# A minibinder on the loops of a pentapeptide repeat protein

The binder covered a row of neighbouring loops on a pentapeptide repeat-containing protein from a Candidatus Parvarchaeota archaeon. Valine, isoleucine, tyrosine and glycines made up the middle of this surface, with charged and polar residues around them.

Target sequence: MGIRIFDAKDYHKRLKDKYFWVSLIGINLNEANLEEANLEKGNLRRANLERANLTNANLKEVILEVANLKGVDARKANFYYARLGGSNLEGSNLEKANLRNASLIYSNLKLANLSGSDLRGANLGGACLQGANLEGVIISDNNENDYSLK

Starting minibinder, 71 residues: MREFVYNLIKRIEEGFRDSPDYEAVSEAVKKFEEGDLEKALEILEEASKSMSPYDRHTISVLKSAIEWYAQ

Folding the sequences together gives this model.
Amino acid sequence: MGIRIFDAKDYHKRLKDKYFWVSLIGINLNEANLEEANLEKGNLRRANLERANLTNANLKEVILEVANLKGVDARKANFYYARLGGSNLEGSNLEKANLRNASLIYSNLKLANLSGSDLRGANLGGACLQGANLEGVIISDNNENDYSLK
Amino acid sequence: MREFVYNLIKRIEEGFRDSPDYEAVSEAVKKFEEGDLEKALEILEEASKSMSPYDRHTISVLKSAIEWYAQ
Repeated sequence: MGIRIFDAKDYHKRLKDKYFWVSLIGINLNEANLEEANLEKGNLRRANLERANLTNANLKEVILEVANLKGVDARKANFYYARLGGSNLEGSNLEKANLRNASLIYSNLKLANLSGSDLRGANLGGACLQGANLEGVIISDNNENDYSLK
Repeated sequence: MREFVYNLIKRIEEGFRDSPDYEAVSEAVKKFEEGDLEKALEILEEASKSMSPYDRHTISVLKSAIEWYAQ
């Protein structure tokens, strides 16, 4: 199966076309180039995005529950209010990503690069963060971002 | 991925161990392990109706994990 059978940059055009009702649930976008794609509110539950390029993508309110995002390049992607519960983000690059109010419950973030990302309001209950780079993450308003300083 | 999703299902079940909803969640996982995915999902959908918004969100993840095995 080719990873370019469905070009996700065309997704927003298809959403404007009233004949387009293609579900993205379970879609295989392994290694896809989705740089700057607009996937806002998309339903990509259980999708395979392993090693995809999501740099600067708009993923506000996207559903990526139980998605495979292993090794994805998501630098500066906007995951505002995204649902990432149970997703596999092992080894992903989320540097400077906006994860405000995202749900990451039970997600795998082992070895993920979260440096400089904004996690205010994010729910990380049950998430695995072993080996993740958390340098410079924003987890509270500025006056409370020194939790790691004892 | 197959082992990861199975472990996810079991971790979510364990997270309900002290909840009044545990019996329903555990029964759904039992049905899933018996191969009855439809019944597992039915039990979770019905049980979720009386759950808190947070627990309903967790059940959405559990249902998605079970559905992963159907694709």

Helix 1 of the binder lay across the target's V66, G86, N88 and Y106, while helix 4 ran from the target's S103 and I105 to R45 and R46. All structures here were predicted, and every change in binding was computed from them rather than measured. Each round made one mutation in the parent sequence, meaning the best design up to that point.

## Helix 4 beside the target's arginines

Round 1 changed S to D at position 64. The serine had hydrogen-bonded to the target's R45 and rested against R45 and V66. The mutation was predicted to be advantageous and entered the parent sequence. D64 kept the V66 contact and formed salt bridges with R45 and R46, which in this sequence probably outweighed repulsion from the target's nearby E65.

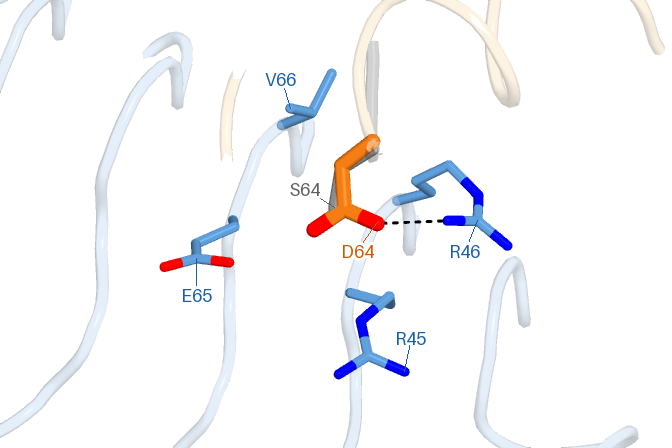
S to D at position 64, with the old side chain gray, the new one orange, and target residues R45, R46, E65 and V66 blue. Here and below, any dashes link polar atoms that lie close in one sampled model; the text goes by what most predictions agree on, which may be fewer bonds.

Round 2 tried W to E at position 68, where the tryptophan had leaned on the target's R46 and V66. This was predicted to be tolerated, with no real gain, so W68 stayed. The glutamate touched the same residues and added a salt bridge to R46, perhaps an even trade for the ring's broad surface.

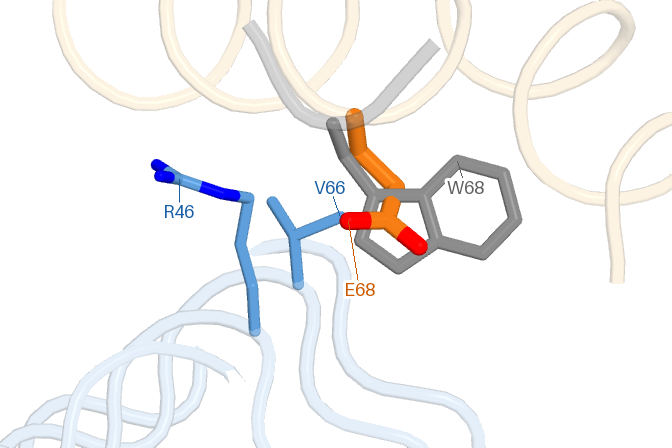
W to E at position 68, beside target residues R46 and V66.

## Over the glycine-containing loops

In round 3, F to L at position 4 replaced a ring that lay against the target's S87, N88 and N108. The change was predicted to be severely damaging and was discarded. The binder could no longer be placed reliably. A flat ring may cover this shallow stretch in a way that a branched leucine cannot.

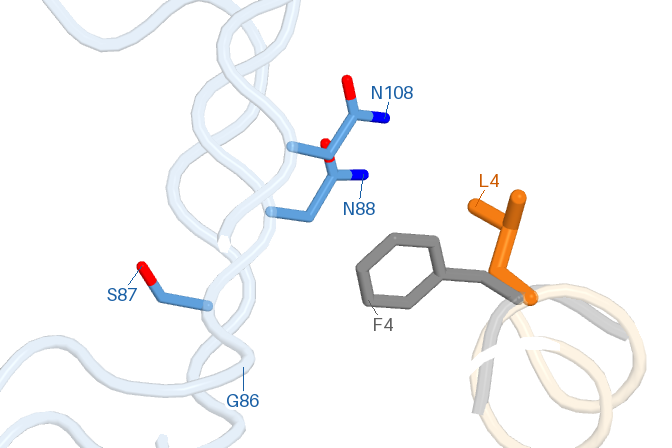
F to L at position 4, with target residues G86, S87, N88 and N108.

The binder's T58 touched the target's Y106, and round 4 made the mutation T to Y at position 58. It was predicted to be damaging, and the threonine remained. The tyrosine reached I105 as well as Y106, and the binder's S60 gained a hydrogen bond to the target's E65, so the contacts did not explain the setback.

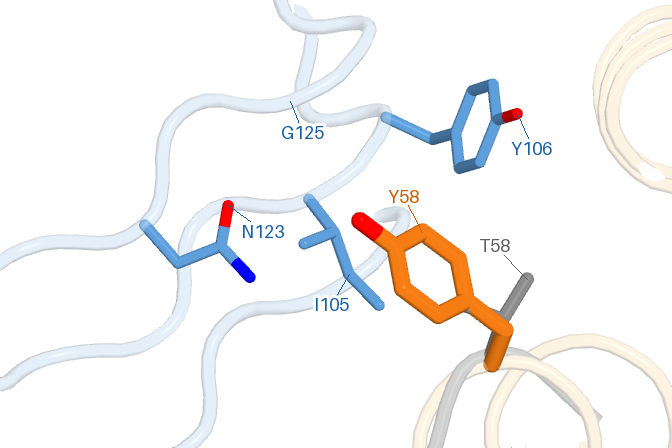
T to Y at position 58, near target residues I105 and Y106.

Round 5 introduced V to R at position 61, where valine had nestled among the target's E65, G85 and I105. Predicted to be highly damaging, it was dropped. No dependable binding arrangement emerged. Although arginine could in principle pair with E65, it was probably too long for a space that fitted valine.

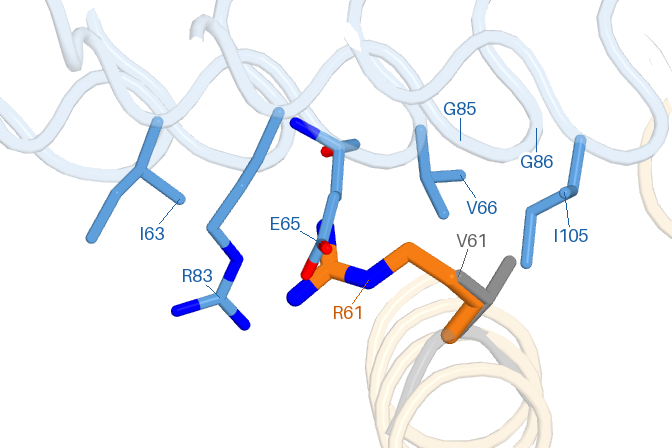
V to R at position 61, laid onto the parent's pose among target residues E65, G85 and I105.

## The polar borders of the site

Round 6 tested D to E at position 64. The aspartate had bridged to the target's R45 and R46, touching V66 and lying close to E65. The longer acid was predicted to be tolerated but neutral, and D64 was retained. E64 had the same partners and the same acidic neighbour, suggesting that extra reach added little.

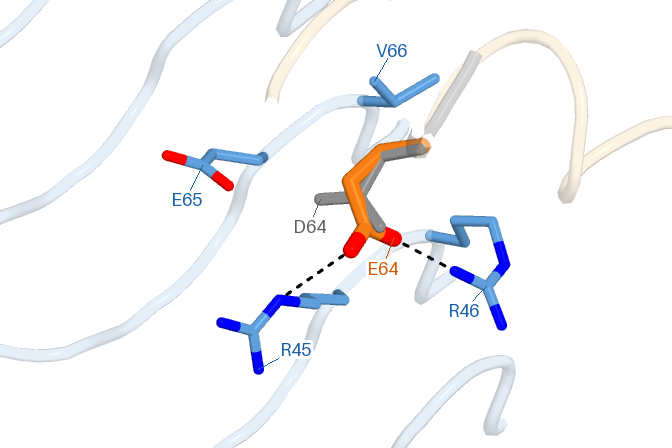
D to E at position 64, with target residues R45, R46, E65 and V66.

In helix 1, R11 hydrogen-bonded to the backbone of the target's G126. Round 7, R to W at position 11, was predicted to be severely damaging, and the arginine stayed. The variant's placement on the target was uncertain. A bulky, rigid ring probably could not reach the backbone as the flexible arginine had.

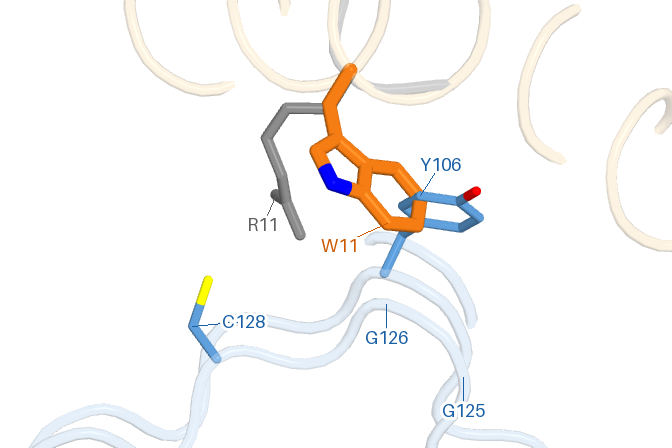
R to W at position 11, overlaid on the parent's pose near target residues Y106, G126 and C128.

Round 8 changed H to E at position 57. The histidine had hydrogen-bonded to the target's S103 and sat against S103 and I105. This mutation was predicted to be advantageous and was carried forward alongside D64. E57 preserved the hydrogen bond and the I105 contact, and the binder's Y54 now met I105 too. The acid also lay near the target's like-charged E65, so the contacts explained the gain only partly. The target's R83 may have made the surroundings hospitable to an acid, though no salt bridge appeared.

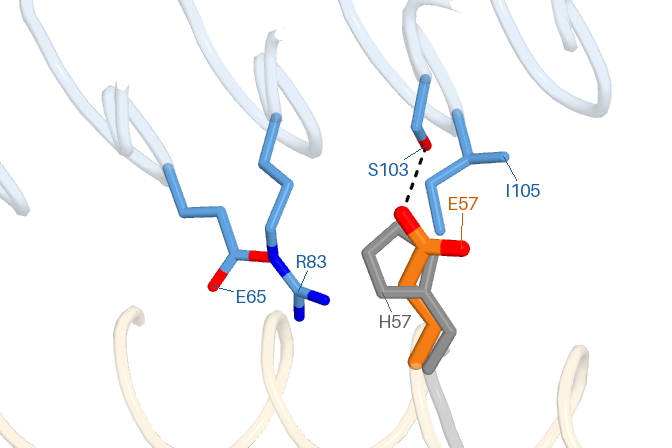
H to E at position 57, among target residues E65, R83, S103 and I105.

## Helix 1 and the target's S103 to Y106 stretch

Round 9 made the mutation L to F at position 8, whose leucine rested on the target's V66 and G86. It was predicted to be very damaging and was not kept. The complex could not be modelled with confidence. Since both side chains are hydrophobic, the likely problem was the ring's size and shape.

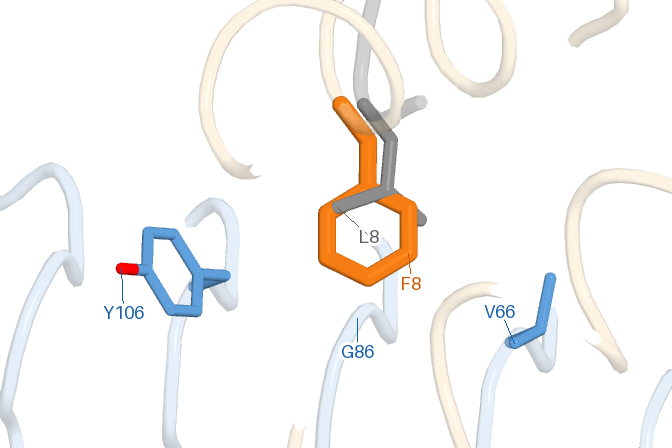
L to F at position 8, facing target residues V66, G86 and Y106.

In round 10, E to L at position 57 replaced the acid that hydrogen-bonded to the target's S103, touched I105 and lay near E65. The swap was predicted to be severely damaging, leaving E57 in place. Leucine retained only the I105 contact. Losing the polar interaction apparently cost far more than relieving the repulsion saved.

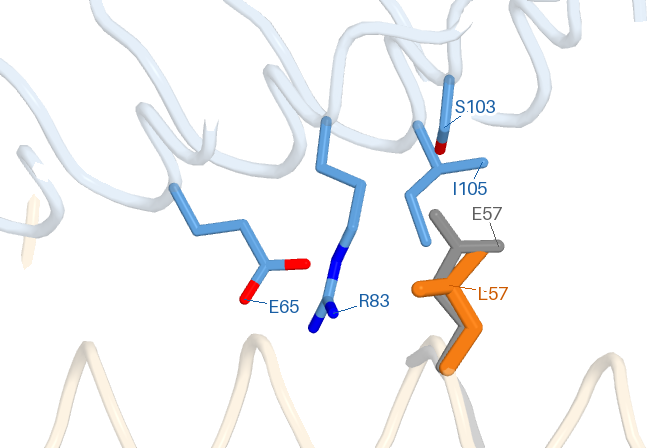
E to L at position 57, with target residues E65, R83, S103 and I105.

Round 11 tried R to H at position 11, again replacing the hydrogen-bond partner of the target's G126 backbone. Histidine was predicted to be highly damaging and was rejected. It gave no trustworthy bound structure. Like tryptophan, it can donate a hydrogen bond, so arginine's reach or positive charge was probably what mattered.

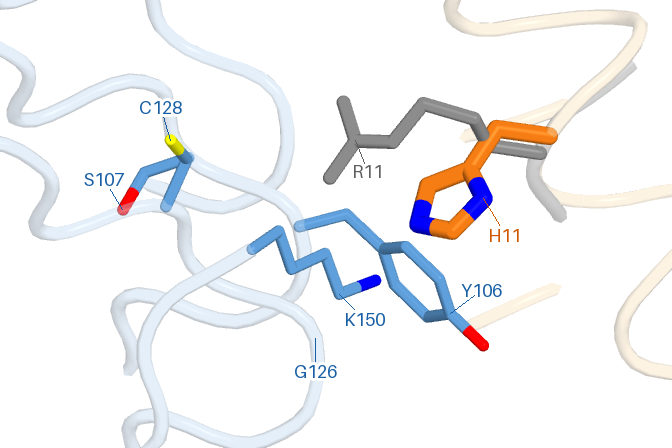
R to H at position 11, near target residues Y106, G126 and C128.

The binder's G15 only grazed the target's Y106. Round 12 changed G to M at position 15, which was predicted to be damaging and was set aside. Methionine settled against Y106 and other contacts appeared, but the binder's L8 lost touch with the target's V66. The added bulk may have nudged helix 1 out of a better fit.

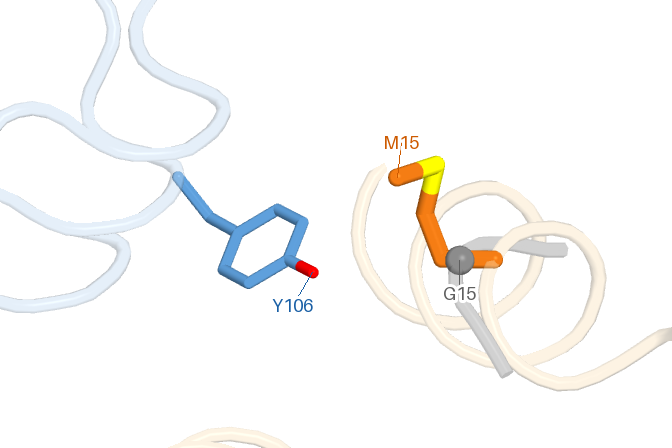
G to M at position 15, beside target residue Y106.

Round 13 tested E to N at position 57, where glutamate still engaged the target's S103 and I105. The prediction was that this would be severely damaging, and E57 remained. Asparagine merely brushed the target's E65, S103 and I105. Polarity alone seemed insufficient, perhaps because the shorter, neutral side chain could not sustain the hydrogen bond.

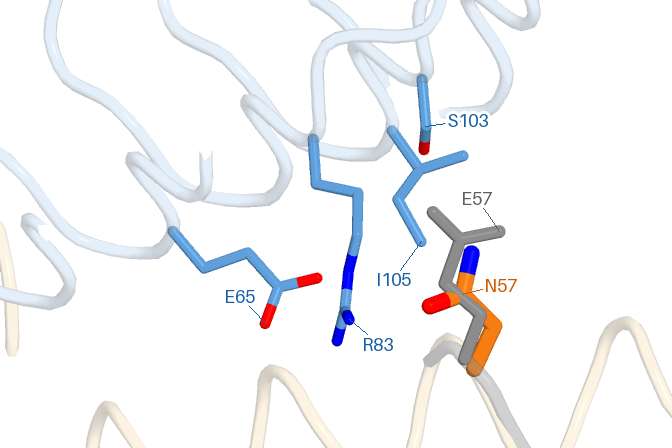
E to N at position 57, with target residues E65, R83, S103 and I105.

## The helix 4 face and its surroundings

Round 14 changed D to S at position 64, restoring the starting residue in place of the acid that bridged to the target's R45 and R46 near E65. The reversal was predicted to be advantageous and became the parent sequence. S64 hydrogen-bonded to R45 and touched V66, while the binder's M1, E67 and W68 gained contacts with the target's N88, R46 and V66, respectively.

Aspartate had been favored when position 57 held histidine. With E57 present, a second acid near the target's E65 may have been too much negative charge. The value of a mutation thus depended on the sequence around it.

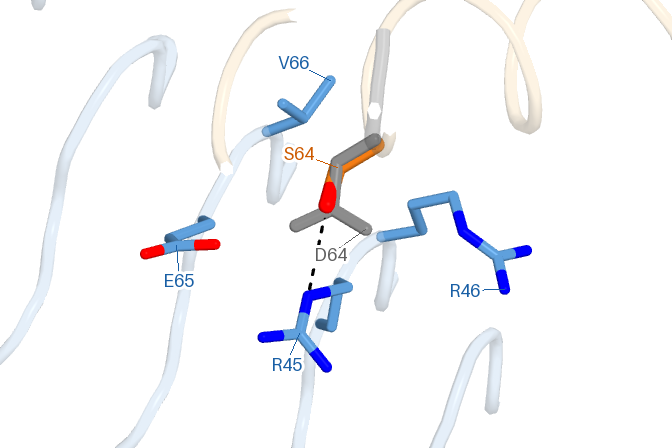
D to S at position 64, with target residues R45, R46, E65 and V66.

Round 15 introduced K to E at position 30, a helix 2 site with no lasting contact with the target. The charge reversal was predicted to be tolerated, making little difference, and K30 stayed. Glutamate made no stable contact either, as expected away from the interface.

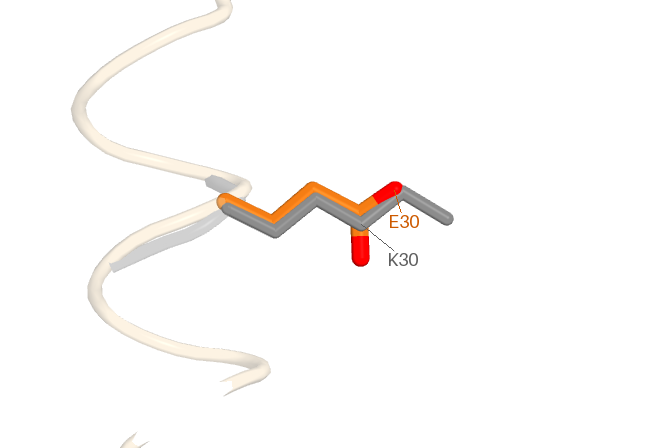
K to E at position 30, with no target residue close enough to be drawn.

In round 16, A to E at position 65 replaced a binder methyl group that sat against the target's V66. This was predicted to be severely damaging and was discarded. No reliable placement was found. The glutamate's bulk, its charge or both probably disrupted a close nonpolar contact.

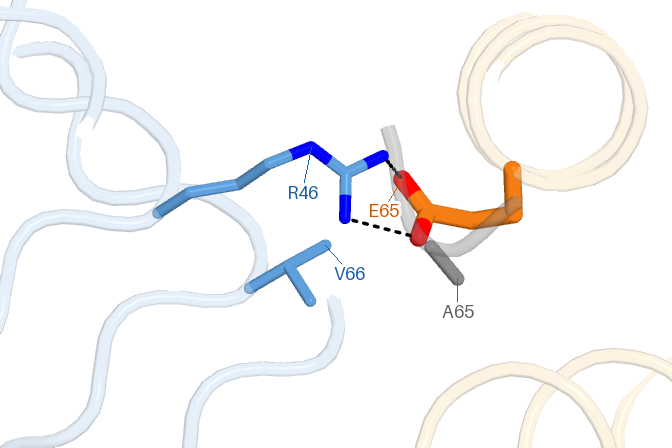
A to E at binder position 65, near target residues R46 and V66.

Round 17 put a shorter acid at the same contact with the target's V66, A to D at position 65. It too was predicted to be highly damaging, so alanine was kept. The bound arrangement was again uncertain, suggesting that even a small acid suited this hydrophobic spot poorly.

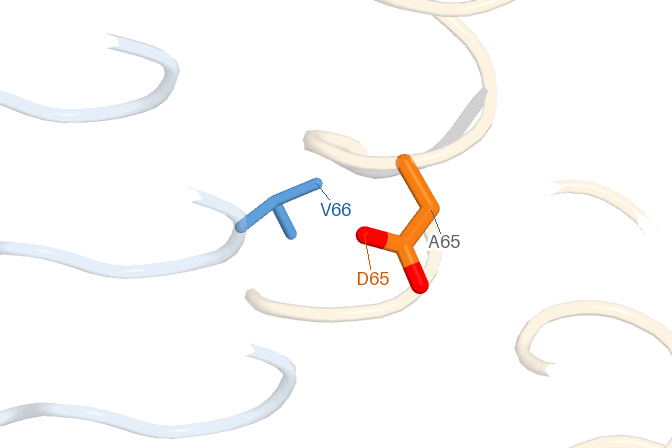
A to D at binder position 65, laid onto the parent's pose beside target residue V66.

Round 18 tried T to H at position 58, where threonine rested on the target's Y106. The mutation was predicted to be damaging and was not adopted. Histidine touched I105 and Y106 and hydrogen-bonded to the latter, but the binder's R11 and A65 lost their contacts with the target's Y106 and V66, respectively. As with tyrosine, a ring here may have been too bulky for the helix to seat well.

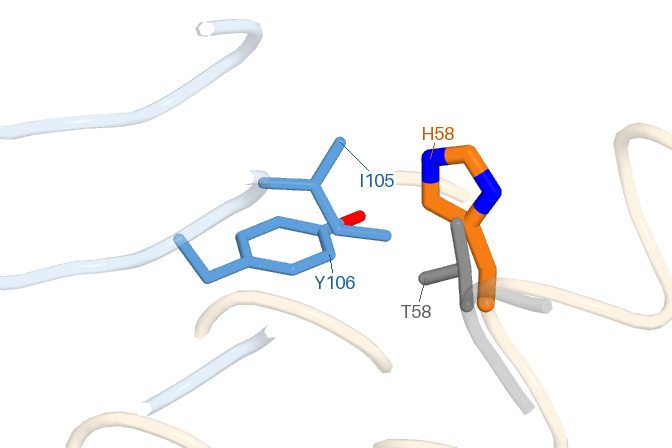
T to H at position 58, beside target residues I105 and Y106.

## The interface as a whole

The best design was the parent sequence from round 14: MREFVYNLIKRIEEGFRDSPDYEAVSEAVKKFEEGDLEKALEILEEASKSMSPYDRETISVLKSAIEWYAQ

Because position 64 had returned to serine, it differed from the start only by H to E at position 57. That mutation was predicted to be strongly advantageous overall, and the interface was modelled with confidence.

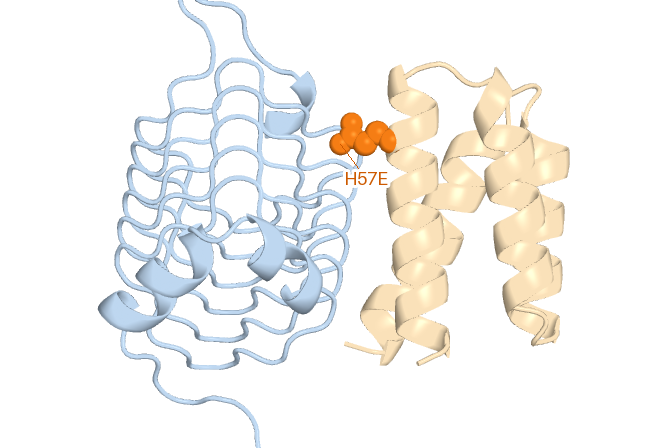
The final complex, with the target pale blue, the binder pale orange and the side chain from H to E at position 57 as orange spheres.

On helix 1, the predictions favored a flat aromatic F4 over the target's G86 to N88 stretch, a leucine at position 8 against V66 and G86, and a long, positive R11 reaching the G126 backbone. On helix 4, they favored a glutamate at position 57 hydrogen-bonding to the target's S103, with compact, uncharged T58, V61 and A65 against the target's Y106, I105 and V66. Once E57 was present, serine was preferred to aspartate at position 64, while position 68 had accepted either tryptophan or glutamate in an earlier parent.

The changes to avoid, according to these predictions, were added bulk at binder positions 8, 15 and 58, arginine at 61, acids at 65, and the loss of F4, R11 or the hydrogen bond from position 57. This surface appeared to reward a close fit and well-placed charge more than additional contacts.